# Designing a nanobody against a bacterial FeS cluster biogenesis domain-containing protein

Target sequence: MLEITKTAVRQFKKLLTNSEVKDGVIRIYASGGGCCPSYGIDVLKEGLKGDKLIEKDGIKIYVEPPVFYGLKNGKISYSYLKKGFNVKQPSCC

Starting nanobody (both chains numbered sequentially): QVQLVESGGGLVQPGRSLRLSCAASGYNFHFLRMAWYRQAPGKQRELVASIYNYGNTNYADSVKGRFTISRDNGKNTVYLQMNSLKPEDTAVYYCNVGGSAYWGQGTQVTVSS

All structures and binding outcomes here come from prediction, not measurement.

## Trial 1

Problem: Where does the Asn53→Ser variant land relative to the starting design?

Solution: Below it in predicted binding. In the binder's CDR2, Asn53 hydrogen-bonds to the backbone of target Tyr39. Serine may be too short to reach, though the variant yields no reliable pose to confirm this. The swap is dropped.

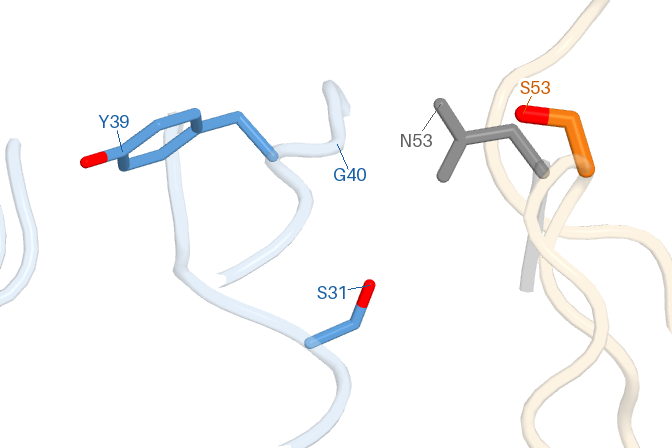
Asn53→Ser laid onto the earlier pose near target Tyr39, with the old side chain gray, the new one orange and target residues blue. In every panel, a dashed line is a polar contact in that particular model; the text goes by what most predictions agree on, which may be fewer bonds.

## Trial 2

Problem: Does the Arg33→Tyr/Asn53→Asp/Ser100→Gly variant bind more or less avidly than the starting design?

Solution: Less avidly, by prediction, and its placement is uncertain. Tyrosine cannot replace the salt bridge from CDR1's Arg33 to target Asp42, and aspartate lacks Asn53's side-chain hydrogen-bond donor. Glycine may loosen CDR3 where Ser100 pairs with the backbone of target Val43. Any of these could be responsible, and none is kept.

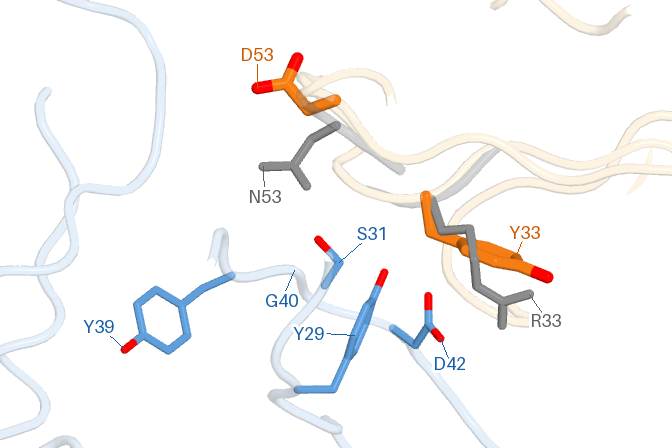
Arg33→Tyr/Asn53→Asp laid onto the earlier pose near target Tyr39 and Asp42.

## Trial 3

Problem: How does Tyr54→Ala/Asn56→Leu/Gly99→Arg affect the bound state?

Solution: It is predicted to be destabilised. In the starting CDR2, Tyr54 rests against target Ser38 and Asn56 against target Gly32, while the backbone of CDR3's Gly99 bonds to target Asp42. Alanine gives up packing surface and arginine may crowd CDR3, but with three swaps and no dependable pose, the cause stays open. All are discarded.

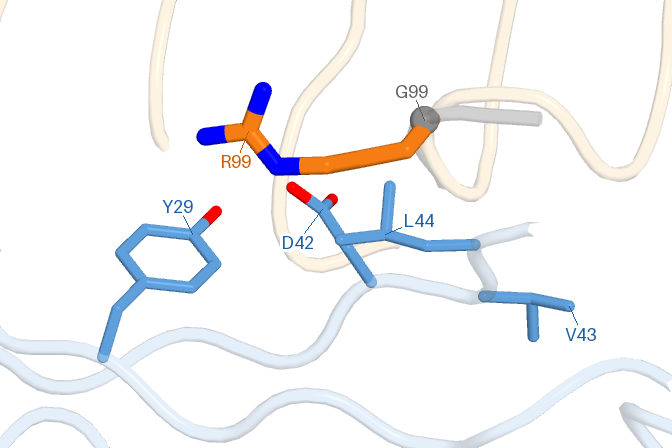
Gly99→Arg laid onto the earlier pose near target Asp42 and Val43.

## Trial 4

Problem: Would Ser100→Tyr help or hurt the interaction?

Solution: Help, according to the prediction. Tyrosine keeps this CDR3 position's backbone bond to target Val43, adds one to Glu20, and lies against target Glu20, Val21, Val43, Leu44 and Lys45. The ring probably covers surface that serine leaves bare, outweighing binder Tyr27's lost contacts with target Gln11 and Lys14. This becomes the best design so far.

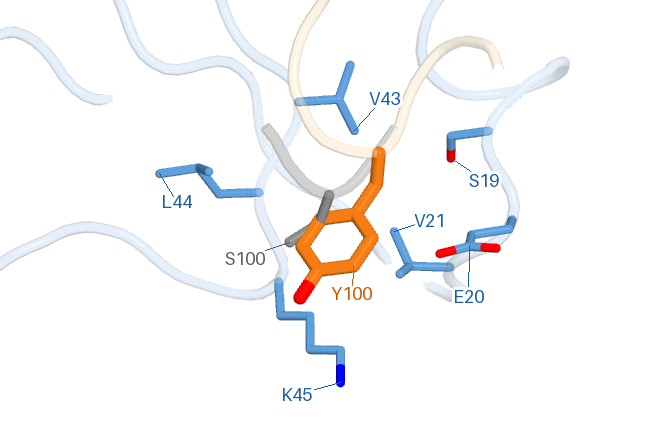
Ser100→Tyr with target Glu20, Val21, Val43, Leu44 and Lys45.

## Trial 5

Problem: Is Tyr54→Lys worth making?

Solution: Not for binding, where little change is expected. Both side chains touch target Ser31, Gly32 and Ser38, so lysine's long hydrocarbon stem may stand in for the ring. Tyr54 stays.

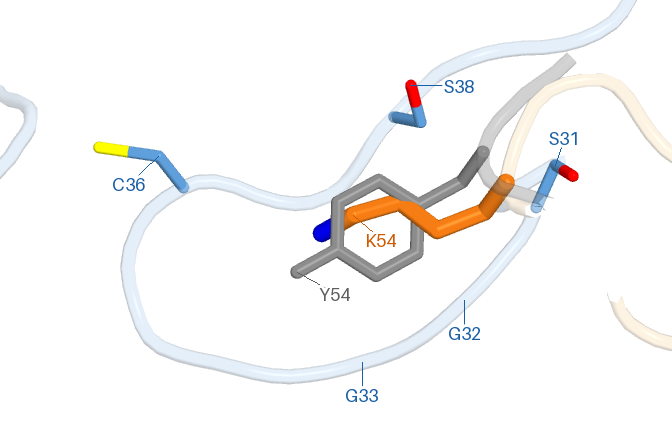
Tyr54→Lys with target Ser31, Gly32 and Ser38.

## Trial 6

Problem: Does the Arg33→Trp variant outperform the best design so far?

Solution: No, it is predicted to bind far more weakly, with no trustworthy pose. A bulky, neutral ring cannot form the salt bridge to target Asp42, which suggests that this pairing helps anchor the binder. Arg33 stays.

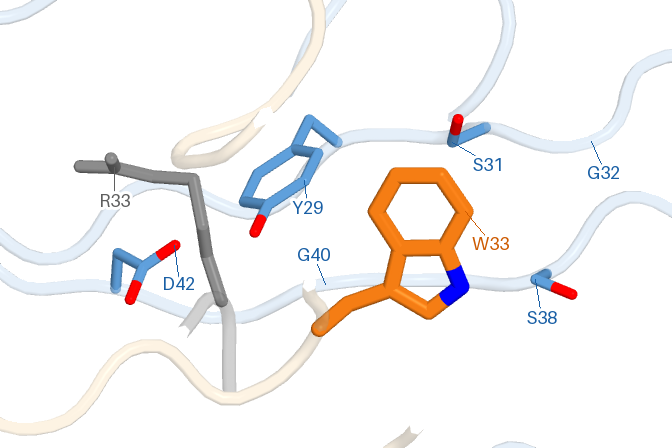
Arg33→Trp near target Tyr29 and Asp42.

## Trial 7

Problem: Where does the Ala101→Ile variant land relative to the best design so far?

Solution: Far below it in predicted binding. CDR3's Ala101 sits against target Val43 and bonds through its backbone to target Asn18. There may be no room for branched isoleucine, although the variant's position is too uncertain to show a clash. Alanine is retained.

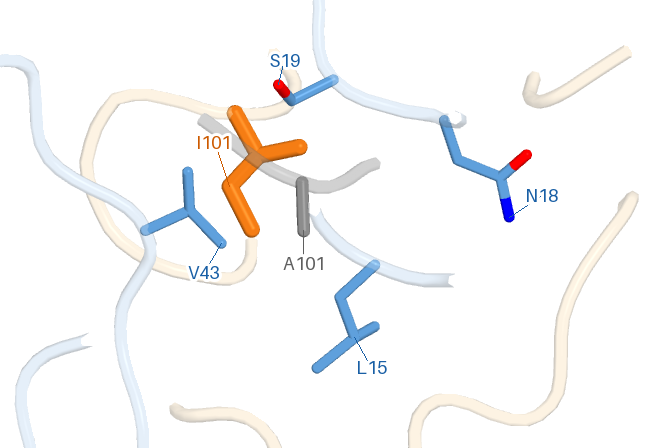
Ala101→Ile near target Asn18 and Val43.

## Trial 8

Problem: Does the Asn56→Thr variant bind more or less avidly than the best design so far?

Solution: About equally avidly, by prediction. Asn56 only grazes target Gly32, and threonine makes no lasting contact. Binder Tyr54 also loses touch with Gly32, so this edge of the interface seems to contribute little. The swap is not adopted.

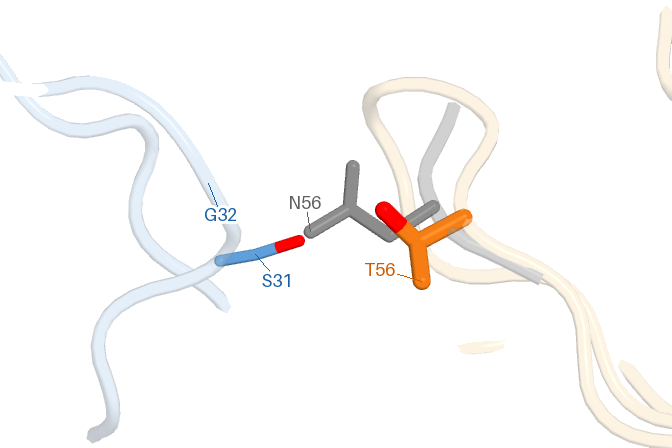
Asn56→Thr near target Ser31 and Gly32.

## Trial 9

Problem: How does Tyr102→Gln affect the bound state?

Solution: It is predicted to be strongly destabilised, and no clear arrangement emerges. CDR3's Tyr102 lies against Leu15 and Asn18 on a target helix. Flexible, polar glutamine probably cannot replace that flat, hydrophobic face. The swap is rejected.

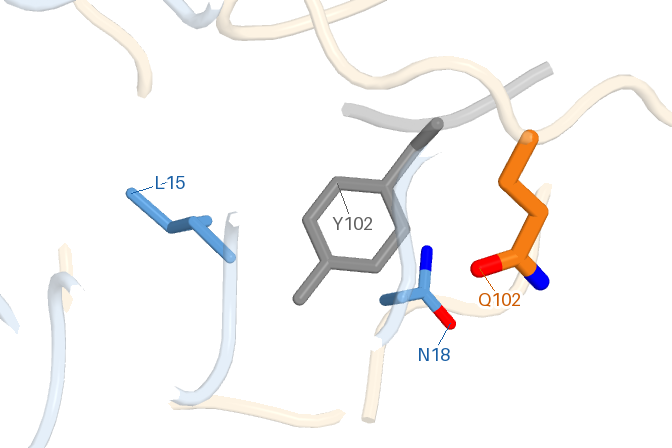
Tyr102→Gln laid onto the earlier pose near target Leu15 and Asn18.

## Trial 10

Problem: Would Tyr54→Trp help or hurt the interaction?

Solution: The prediction is that it helps. Tryptophan keeps the contacts with target Ser31 and Ser38, and trades Gly32 for Tyr29 and Ala30 on a target strand. That broader packing plausibly outweighs a lost hydrogen bond from binder Asn53 to target Ser31. Trp54 is carried forward alongside Tyr100.

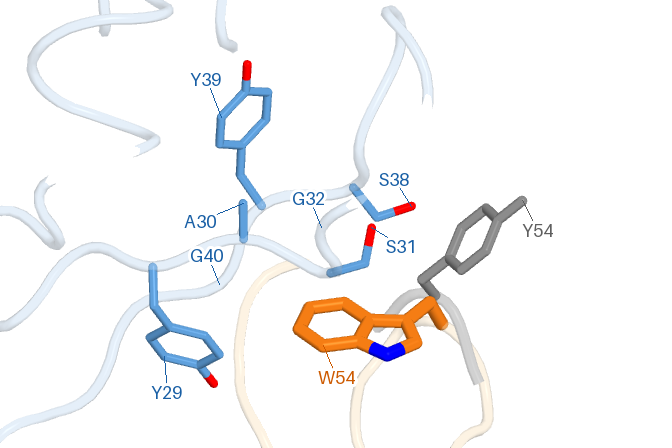
Tyr54→Trp with target Tyr29, Ala30, Ser31 and Ser38.

## Trial 11

Problem: Is Tyr27→Arg worth making?

Solution: Not for binding, which is predicted to stay about level. CDR1's Tyr27 now rests on target Tyr78 and Phe85. Arginine instead hydrogen-bonds to target Gln11 but brings its positive charge near target Lys14, so gains and losses may cancel. The swap is set aside.

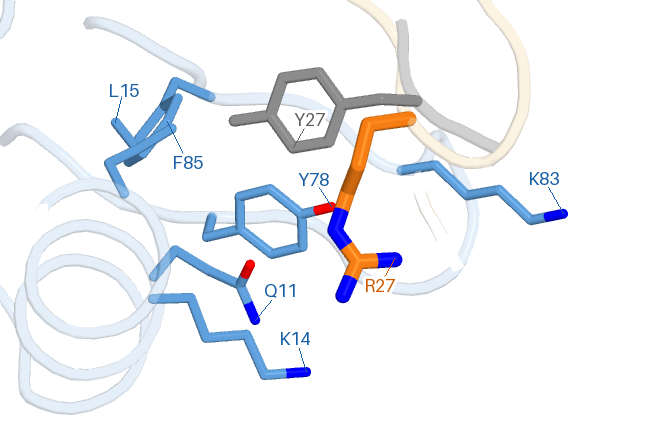
Tyr27→Arg with target Gln11, Lys14, Tyr78 and Phe85.

## Trial 12

Problem: Does the Ala101→Glu variant outperform the best design so far?

Solution: No, predicted binding falls sharply, and the variant cannot be placed with confidence. Glutamate would put bulk and charge where alanine's methyl group meets target Val43. Together with the isoleucine result, this suggests a tight space. Ala101 stays.

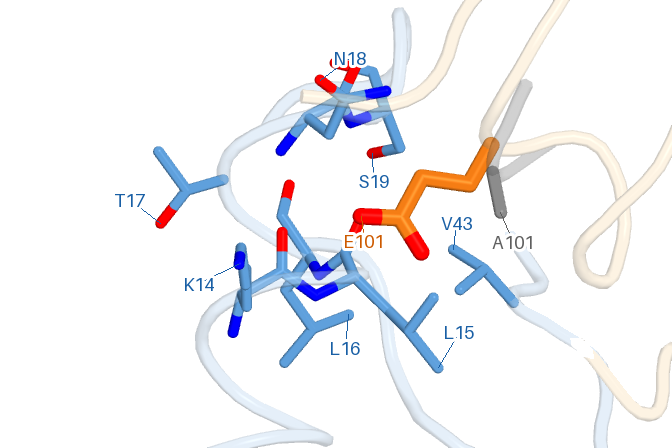
Ala101→Glu laid onto the earlier pose near target Asn18, Ser19 and Val43.

## Trial 13

Problem: Where does the Tyr27→Gln/Phe31→Leu/Asn53→Trp variant land relative to the best design so far?

Solution: Above it in predicted binding. Gln27 merely brushes target Tyr78, Phe85 and their neighbours. In CDR1, Leu31 keeps phenylalanine's backbone bond to target Ile41 and its packing against Ile41 and Phe85, but no longer reaches Val87. Trp53 preserves the bond to target Tyr39's backbone and adds contact with Ser38. That extra surface could help, but no swap can be credited alone. All three are kept.

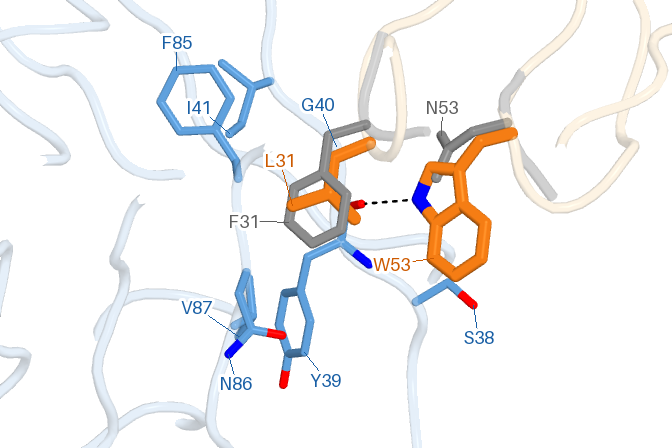
Phe31→Leu/Asn53→Trp with target Ser38, Tyr39, Ile41, Phe85 and Val87.

## Trial 14

Problem: Does the Leu32→Val/Arg33→Lys/Tyr52→Gln variant bind more or less avidly than the best design so far?

Solution: Much less avidly, by prediction, with no convincing pose. Binder Leu32 contacts target Ile41, Arg33 pairs with target Asp42, and CDR2's Tyr52 leans on target Tyr29. Valine is shorter, lysine keeps the charge but offers fewer hydrogen bonds, and glutamine has no ring. Their effects cannot be separated, and all are dropped.

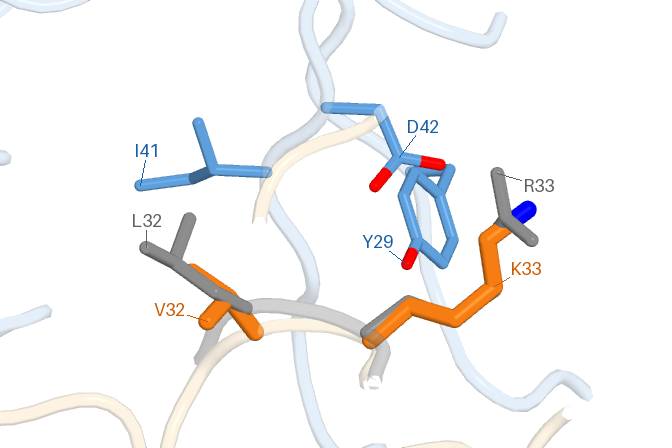
Leu32→Val/Arg33→Lys laid onto the earlier pose near target Ile41 and Asp42.

## Trial 15

Problem: How does Leu31→Trp affect the bound state?

Solution: It is predicted to be stabilised. Tryptophan retains leucine's backbone bond to target Ile41 and its packing against Ile41 and Phe85, while also reaching target Tyr39, Gly40, Ile76 and Val87. It appears to fill a hydrophobic pocket more completely. Elsewhere, binder Gln27 gains a hydrogen bond to target Asn18, while the binder's framework Arg45 loses a salt bridge to target Glu20. Trp31 joins the best design so far.

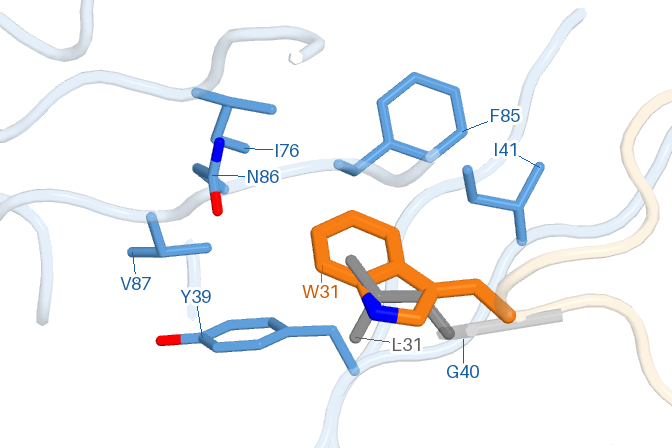
Leu31→Trp with target Tyr39, Ile41, Ile76, Phe85 and Val87.

## Trial 16

Problem: Would Tyr102→Phe help or hurt the interaction?

Solution: Help, by prediction. Phenylalanine gives up tyrosine's hydrogen bond to the backbone of target Leu15 but still covers target Leu15, Asn18 and Ser19. Given the glutamine result, the ring seems to matter more than the hydroxyl. The local contacts do not explain the gain, though hydrogen bonds appear from binder Asn28, Gly99 and Trp103 to target Lys83, Asp42 and Glu20, respectively. Phe102 is kept.

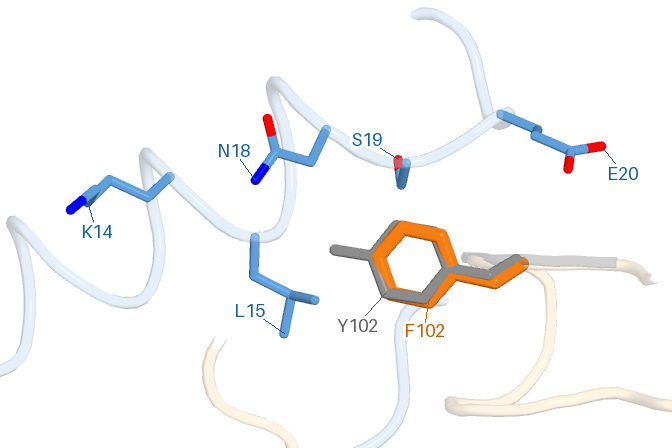
Tyr102→Phe with target Leu15, Asn18 and Ser19.

## Trial 17

Problem: Is Asn28→Asp worth making?

Solution: Not for binding, as no real change is expected. CDR1's Asn28 hydrogen-bonds to target Tyr78 and the backbone of target Lys83. Aspartate keeps the first bond and loses the second, perhaps compensating through closer packing on Tyr78. Asn28 stays.

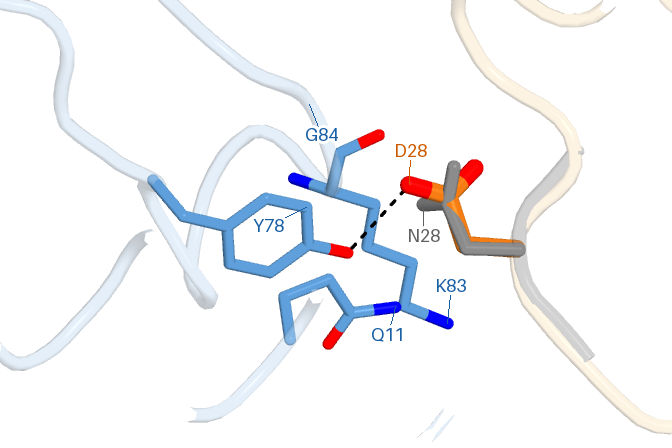
Asn28→Asp with target Tyr78 and Lys83.

## What this target wants from a binder

The best design overall comes from trial 16 and is predicted to bind far better than the start, with a confidently modelled interface. It carries Tyr27→Gln/Phe31→Trp/Asn53→Trp/Tyr54→Trp/Ser100→Tyr/Tyr102→Phe.

Final sequence: QVQLVESGGGLVQPGRSLRLSCAASGQNFHWLRMAWYRQAPGKQRELVASIYWWGNTNYADSVKGRFTISRDNGKNTVYLQMNSLKPEDTAVYYCNVGGYAFWGQGTQVTVSS

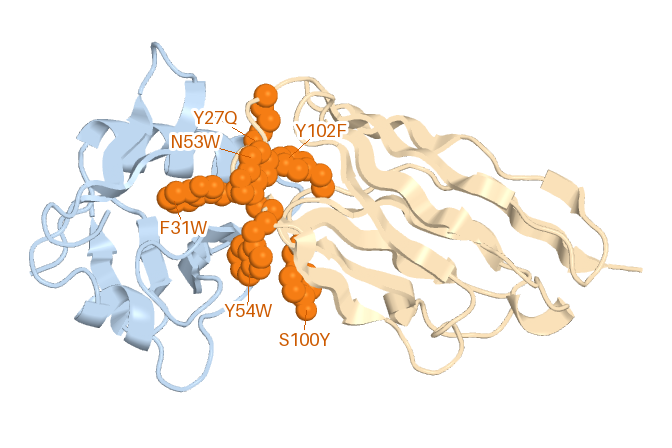
The final complex, with the target pale blue, the binder pale orange and the side chains that differ from the start as orange spheres.

The predictions favor aromatic side chains at four binder positions. Trp31 fits among target Ile41, Ile76, Phe85 and Val87, and Trp54 spreads over target Tyr29, Ala30, Ser31 and Ser38. Tyr100 covers target Val21, Leu44 and Lys45, while Phe102 rests on the target helix at Leu15 and Asn18.

They also favor keeping binder Arg33 opposite target Asp42, a small alanine at 101, and the backbone bonds from binder positions 31, 98 and 100 to target Ile41 and Val43. Binder Leu32, Tyr52 and Gly99 seem worth preserving too, although they are changed only in combinations. Binder positions 27, 28 and 56 tolerate the single swaps tried.

In the binder, the predictions argue against tryptophan at 33, serine at 53, larger side chains at 101, and losing the ring at 102.